Designing a minibinder against a bacterial DUF2622 protein

The starting design is an 87-residue minibinder that lays its third strand alongside a strand of the target, a bacterial DUF2622 domain-containing protein. Its second helix covers the neighboring face of the target's sheet.

Target sequence: MTNFVTRVELHSATSDDYEALHTHMAAKGFKRTIVGGDGVTYNLPSATYSYVGNATTETVRDAARAAANSTGKSSWIVSTEGLSSWYLPNA

Starting sequence: MSEAQKRFEEKLEELLKENFGDIAEEISLTYNEDKESYSLVIKIKEHDLKESFSFVDIDYEDEDDAESAMYTLLSFAEDLAGLKYKQ

In silico complex, binder last:
């Protein structure tokens, strides 16, 4: 099982488009939180998602691509793979 | 690869070195023609981070697209660094 963090930047998008993005990302198994190695759940910044699974970074990016495309907006997508536990204040 | 795309790539690599060069052990940017996307590897000292990103609808004639891509990456990298720092 590998941890991934993905950021989706929609272009020419409204807040409604980002709400749709969140729904589409959730349907693909992405979460807007990340669980640290200490078991604590942390909130990720806006339009930033975690995924845990047996996948390649490319597969995770392509899943996010499908979700972003469902909004009808063009986008830039960044996915990263790592074994680290992350947290932000205010989880 | 067009000359415009080559200039975009060179500018993005320059910006990556400016912003990550002091903390990165490796910076590698590679274009995958089959996927029409860039793959970026930034290995941060003391951590193994592998970043892969996909850009679509890049206007290679727009000089600002390389800077815009870098600002997206900087925002993402700053968030990731903040996550790591709090560990």

All structures and binding outcomes here are computed predictions, with no experimental measurements behind them.

Binder residues 50, 52 and 54 form backbone hydrogen bonds with target Glu81, Ser79 and Ile77. Binder Phe53, Phe55, Leu73 and Phe76 cover a patch around target Trp76 and Val78. Each design mutates the baseline, the best binder so far.

The first design is Lys50Pro/Phe55Leu. In the binder's third strand, Lys50 pairs with the backbone of target Glu81, and Phe55 rests on target Trp76. Against the baseline, predicted binding is worse. No reliable pose emerges. Proline lacks the amide hydrogen used in strand pairing and leucine offers less surface, so either could be responsible.

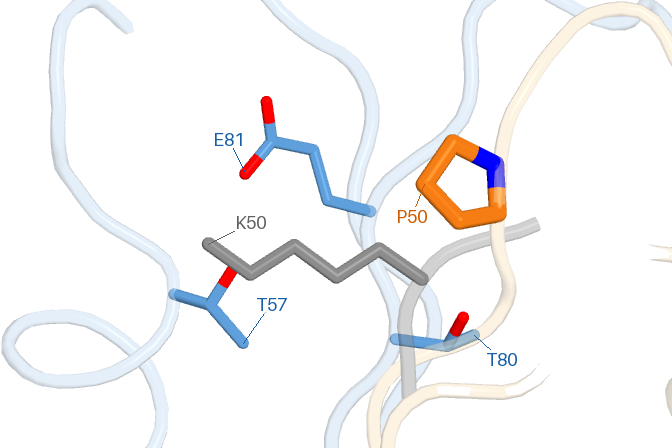
Lys50Pro overlaid on the earlier pose near target Thr57, Thr80 and Glu81, with the old side chain gray, the new one orange and target residues blue. The close-ups each come from a single predicted structure, whose polar contacts are dashed; the discussion ignores those that don't recur across predictions.

Lys35Glu reverses the charge of a loop residue that forms a salt bridge with target Glu58. It yields a binder predicted to grip about as firmly as the baseline. The glutamate lies near the like charge of target Glu58 but bridges to target Arg61, effects that may cancel.

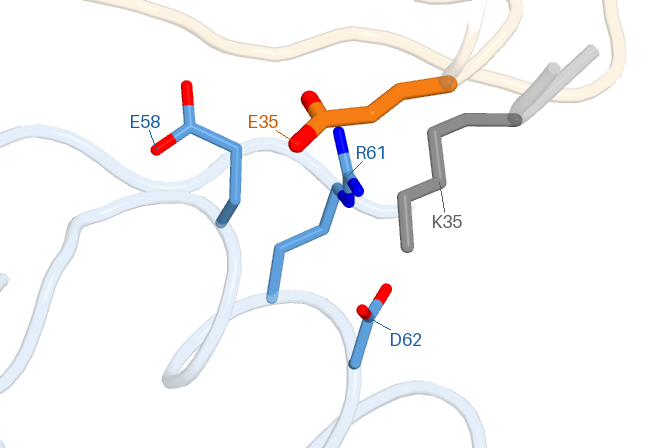
Lys35Glu with target Glu58, Arg61 and Asp62.

Thr72His alters a second-helix residue that hydrogen-bonds to target Glu9. Predicted binding is essentially unchanged. Histidine keeps that bond and lies against target Arg7, Glu9 and Trp76, with no evident benefit from the added contact.

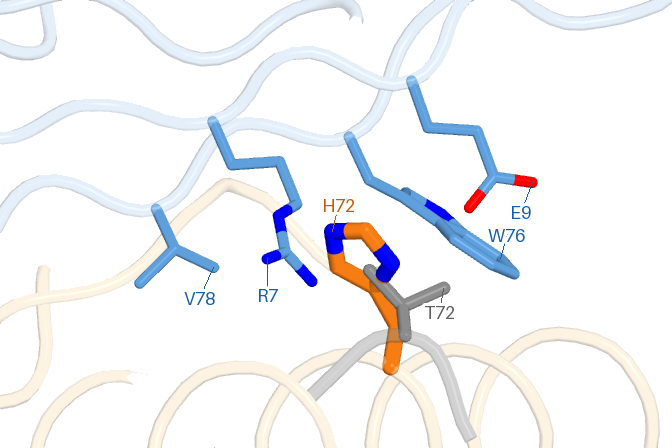
Thr72His with target Arg7, Glu9, Trp76 and Val78.

Phe76, on the same helix, covers target Val5, Arg7, Val78 and Thr80. After Phe76His, the binder is expected to match the baseline in affinity. Histidine trades target Thr80 for Thr6 and keeps the rest, suggesting that a more polar flat ring can serve here.

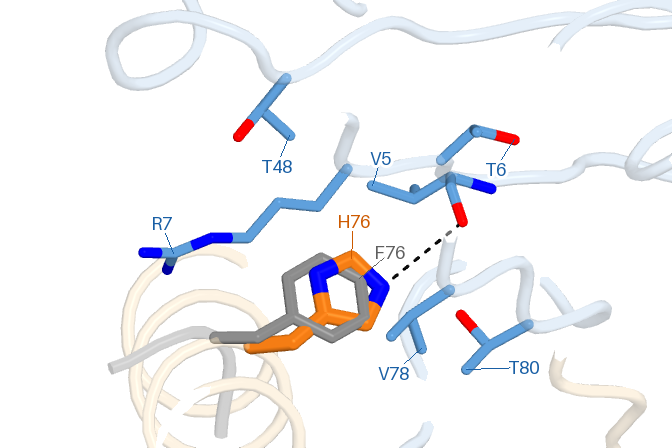
Phe76His with target Val5, Thr6, Arg7, Val78 and Thr80.

Lys35Glu/Glu51Met combines the loop charge reversal with replacement of a strand glutamate lying against target Thr80. Predicted binding is greatly improved, and this design becomes the baseline. Met51 still touches target Thr80, while Glu35 has no stable partner. The pose shifts: binder Ser39 bonds to target Arg61, and binder Lys50 gains contact with target Thr57 and a salt bridge to Glu58. Since Lys35Glu alone was neutral, a nonpolar residue at 51 plausibly helps, though the two mutations may act together.

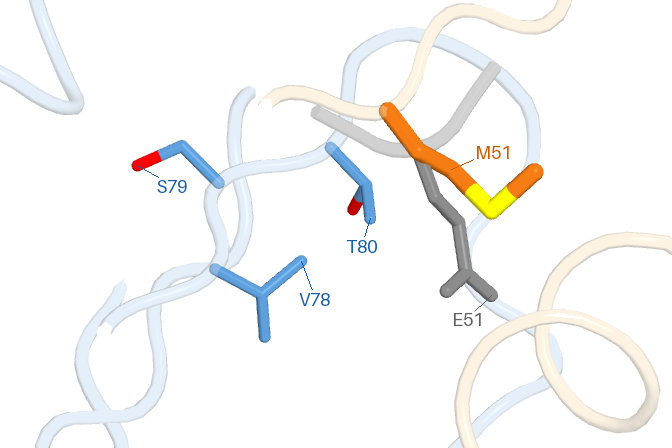
Glu51Met with target Val78, Ser79 and Thr80.

Ser54Thr/Phe55Tyr changes adjacent strand residues. Ser54 touches target Arg61 and hydrogen-bonds to Arg65 and the Ile77 backbone, while Phe55 meets target Trp76. The pair is predicted to be far worse than the baseline. Thr54 keeps only the Arg61 contact, and Tyr55 touches target Trp76 and Val78 in a shifted pose. Lost strand pairing may contribute, but the mutations cannot be separated here.

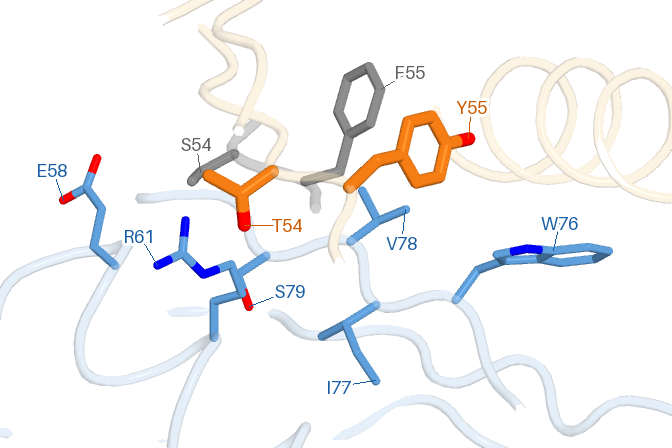
Ser54Thr/Phe55Tyr with target Arg61, Trp76, Ile77 and Val78.

Asp48Leu replaces a strand residue that only grazes target Glu81 and Gly82. The resulting binder is predicted to grip far less firmly. Leucine merely brushes target Leu83, but the binder moves and loses hydrogen bonds to target Thr57 and Arg61. The faint local contacts do not explain so large an effect.

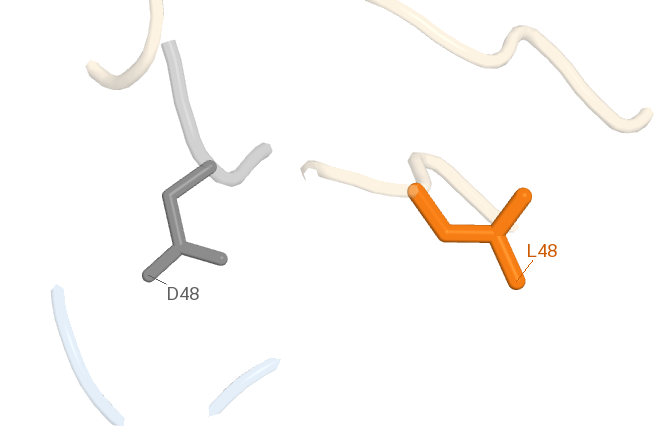
Asp48Leu, with no target residue close enough to draw.

In Met51Phe/Phe55Tyr, the original strand residues touch target Thr80 and Trp76, respectively. Predicted binding is severely impaired. Both new rings keep those partners, yet the pose shifts, separating binder Lys50 and Ser52 from target Thr57. A rigid phenylalanine may fit less well than flexible methionine, although the tyrosine could also be responsible.

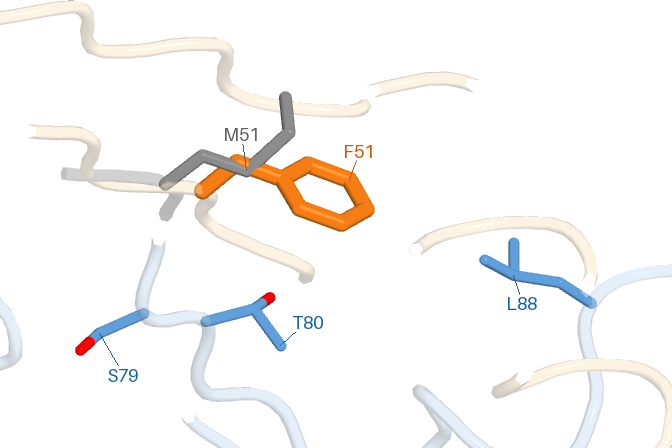
Met51Phe with target Ser79, Thr80 and Leu88.

Lys50Tyr/Asp57Thr replaces the lysine that reaches target Thr57 and Glu58, along with a loop aspartate touching target Ser74. A large loss in affinity is expected relative to the baseline. Tyr50 retains only backbone pairing with target Glu81, binder Thr57 finds no lasting partner, and the pose moves. Either lost anchor could matter.

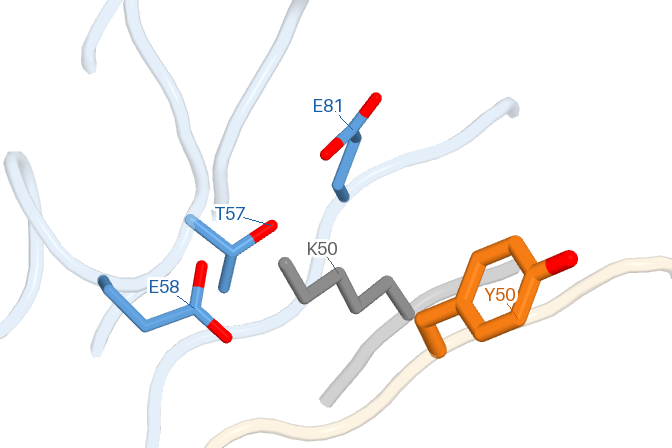
Lys50Tyr with target Thr57, Glu58 and Glu81.

Lys50Pro is now tried alone, at a position contributing both side-chain contacts and a backbone bond to target Glu81. Predicted binding is greatly impaired. Proline holds no steady contact and the binder shifts, consistent with losing the salt bridge and the strand pairing at once.

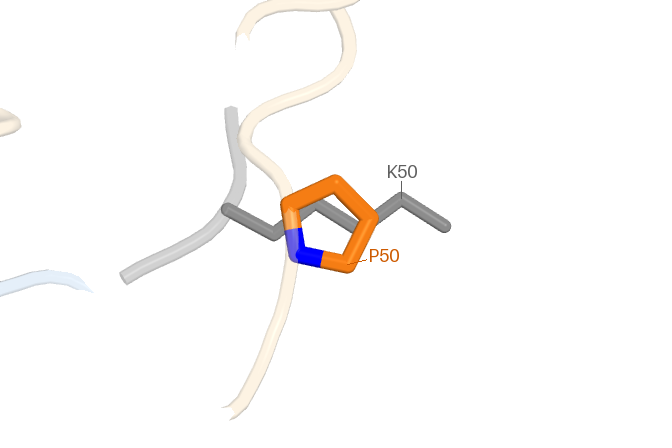
Lys50Pro, with no target residue near enough to appear.

Ile58Glu puts a charge in the loop after the third strand, where isoleucine lies against target Trp76. The design is predicted to be worse than the baseline. Glutamate makes no stable contact and the pose changes, probably because a carboxylate is a poor partner for the indole face.

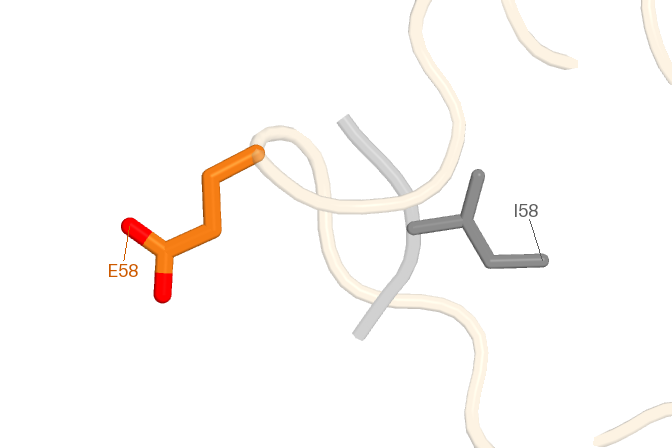
Ile58Glu, shown without target residues because none is close enough.

Ile58Ser replaces the same isoleucine on target Trp76 with a small, neutral residue. This binder is predicted to grip less firmly than the baseline. Serine also loses the contact, and binder Val56 loses its backbone bond to that tryptophan as the pose shifts. Both results suggest that position 58 needs nonpolar bulk.

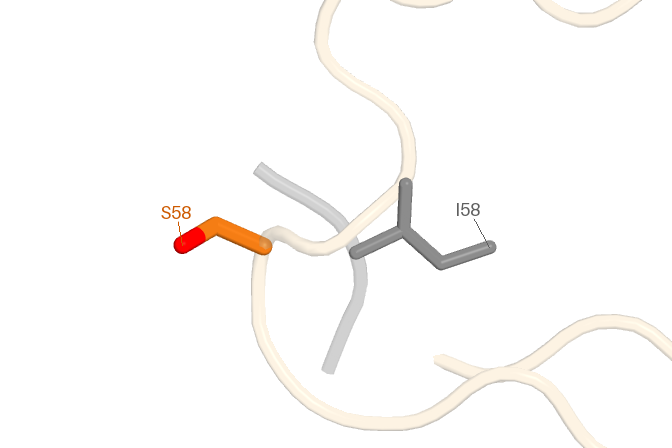
Ile58Ser, with no target residue within drawing range.

Val56Glu changes a loop residue whose only contact is a backbone hydrogen bond to target Trp76. Predicted binding is improved, and the mutation joins the baseline. In an adjusted pose, glutamate keeps that bond and engages three more target residues: it touches Ser74, bonds to the Ser75 backbone and forms a salt bridge with Arg65. This polar site apparently rewards a side chain that can accept hydrogen bonds.

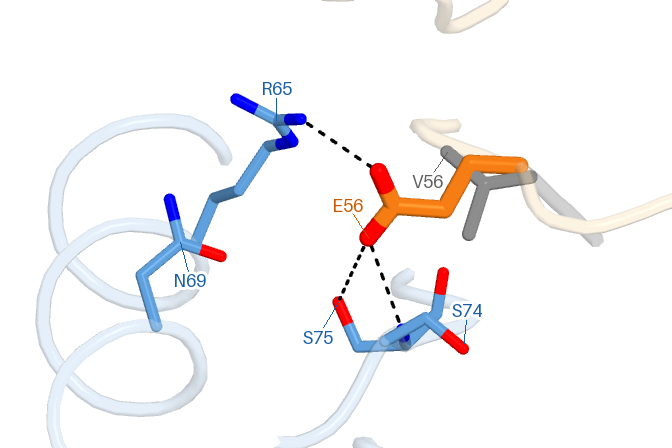
Val56Glu with target Arg65, Asn69, Ser74 and Ser75.

Lys50Arg/Phe55Tyr makes two conservative substitutions, at the lysine contacting target Thr57 and Glu58 and the phenylalanine on target Trp76. Affinity is expected to fall far below the baseline. Tyr55 stays on the tryptophan, but Arg50 keeps only backbone pairing with target Glu81. Positive charge alone evidently does not secure the salt bridge, though the tyrosine may share the blame.

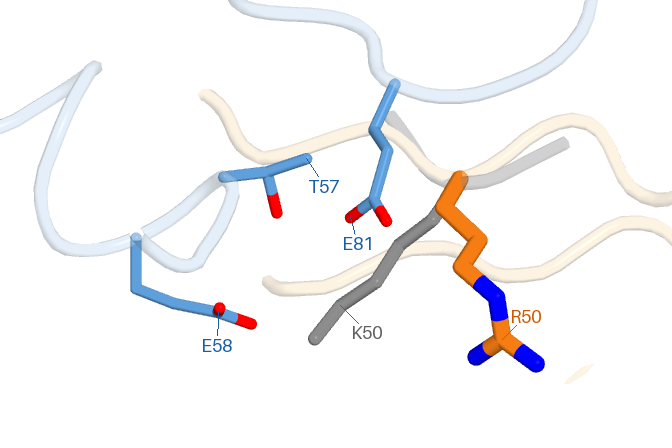
Lys50Arg with target Thr57, Glu58 and Glu81.

Thr72Phe enlarges a helix residue that now lies against target Trp76. Predicted binding is improved, giving a new baseline. The ring spreads across target Arg7, Glu9, Trp76, Ile77 and Val78. Histidine, neutral on an earlier baseline, did not reach the last two, so broader nonpolar coverage probably explains the gain.

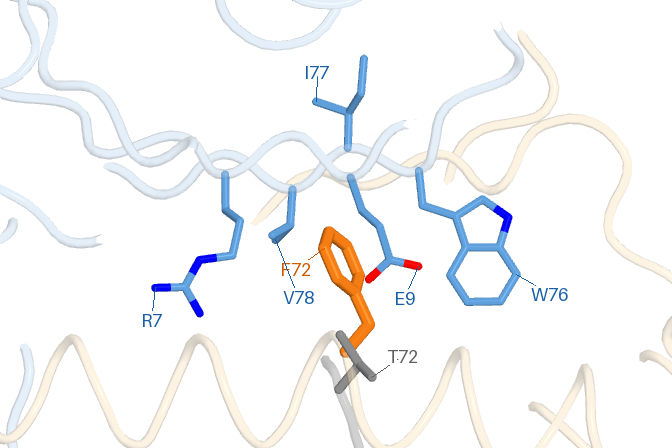
Thr72Phe with target Arg7, Glu9, Trp76, Ile77 and Val78.

Phe55Tyr, on its own, adds a hydroxyl to the ring contacting target Trp76. It is predicted to be worse than the baseline. The ring contact survives, while binder Glu35 and Ser39 lose hydrogen bonds to target Arg65 and Glu58, respectively. The hydroxyl gains no bond to the target and may be costly to bury, which could also have contributed in the three double mutants containing it.

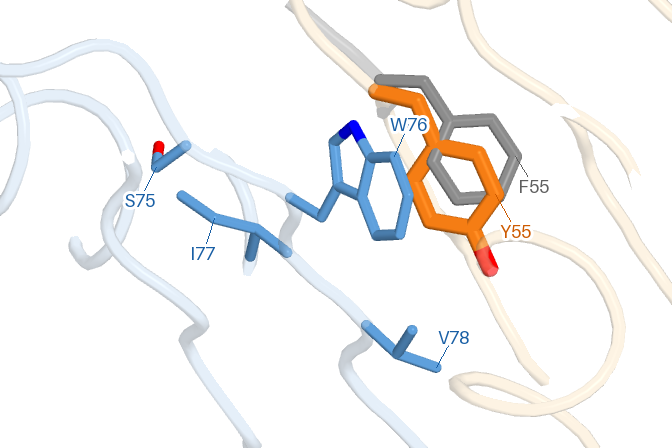
Phe55Tyr with target Ser75, Trp76, Ile77 and Val78.

Glu46Gly removes a loop side chain that has no steady target contact. It yields a binder predicted to grip about as firmly as the baseline. Glycine makes no contact either, as suits a position outside the interface.

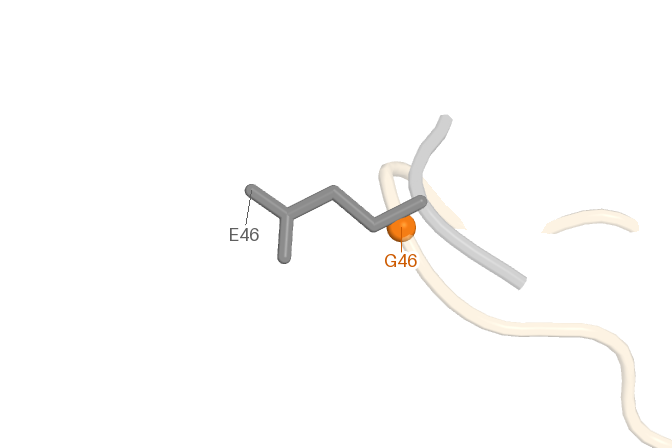
Glu46Gly, with no target residue close enough to draw.

His47Met changes a strand residue touching target Ser85. Predicted binding is essentially unchanged. Methionine also reaches target Trp86, but binder Met51 loses contact with target Val78 and Trp86, so the gains and losses may balance.

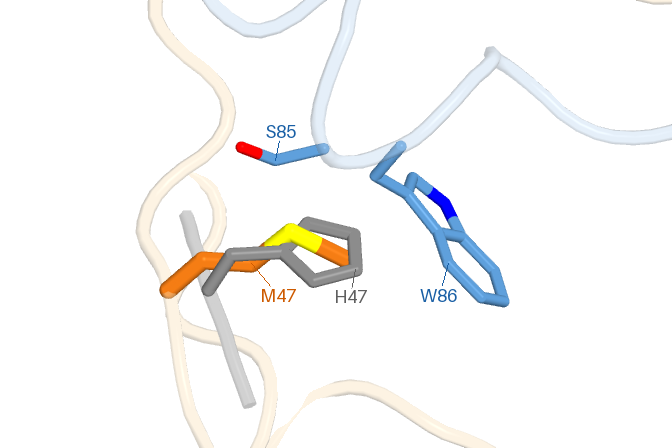
His47Met with target Ser85 and Trp86.

Asp22Pro alters another loop residue without a stable target partner. Affinity is expected to stay level with the baseline. Proline likewise stays clear of the target, and this loop seems to accommodate its restricted backbone.

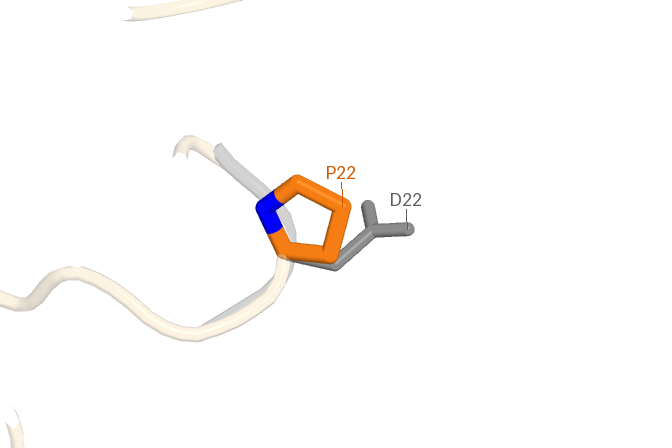
Asp22Pro, with no target residue near enough to appear.

The best design overall is Lys35Glu/Glu51Met/Val56Glu/Thr72Phe. It has a confidently modelled interface and is predicted to bind far better than the starting design.

Final sequence: MSEAQKRFEEKLEELLKENFGDIAEEISLTYNEDEESYSLVIKIKEHDLKMSFSFEDIDYEDEDDAESAMYFLLSFAEDLAGLKYKQ

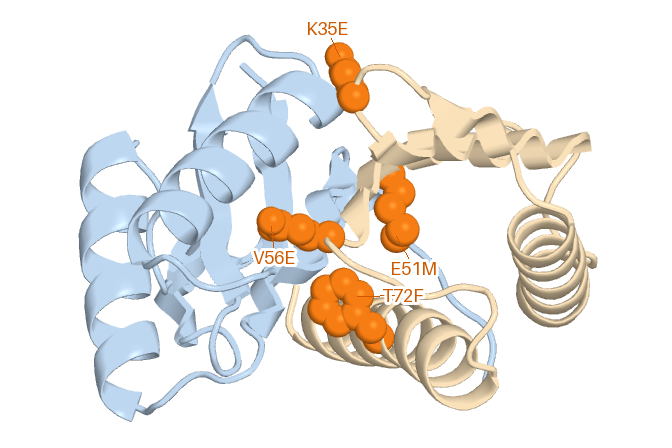
The final complex, with the target pale blue, the binder pale orange and side chains that differ from the start as orange spheres.

For this target, the predictions favor a binder strand paired with target Ile77, Ser79 and Glu81, backed by nonpolar side chains. Binder Phe55, Ile58 and Phe72 surround target Trp76, while Met51, Phe53, Leu73 and Phe76 cover target Val78. Methionine at 51, introduced with Glu35, also reaches target Trp86 in the final model. Position 76 accepts histidine as well as phenylalanine.

At the polar margin, the predictions favor glutamate at binder position 56, bonding to the target backbone around Ser75. Its salt bridge to target Arg65 comes and goes between models, as does that of binder Lys50 to target Glu58. Lys50, Asp48 and Ser54 are nevertheless best retained, although Ser54 was only changed alongside another residue. Binder positions 22, 46 and 47 tolerate the substitutions tried. The changes to avoid are proline at 50, leucine at 48, tyrosine at 55, and small polar or acidic residues at 58.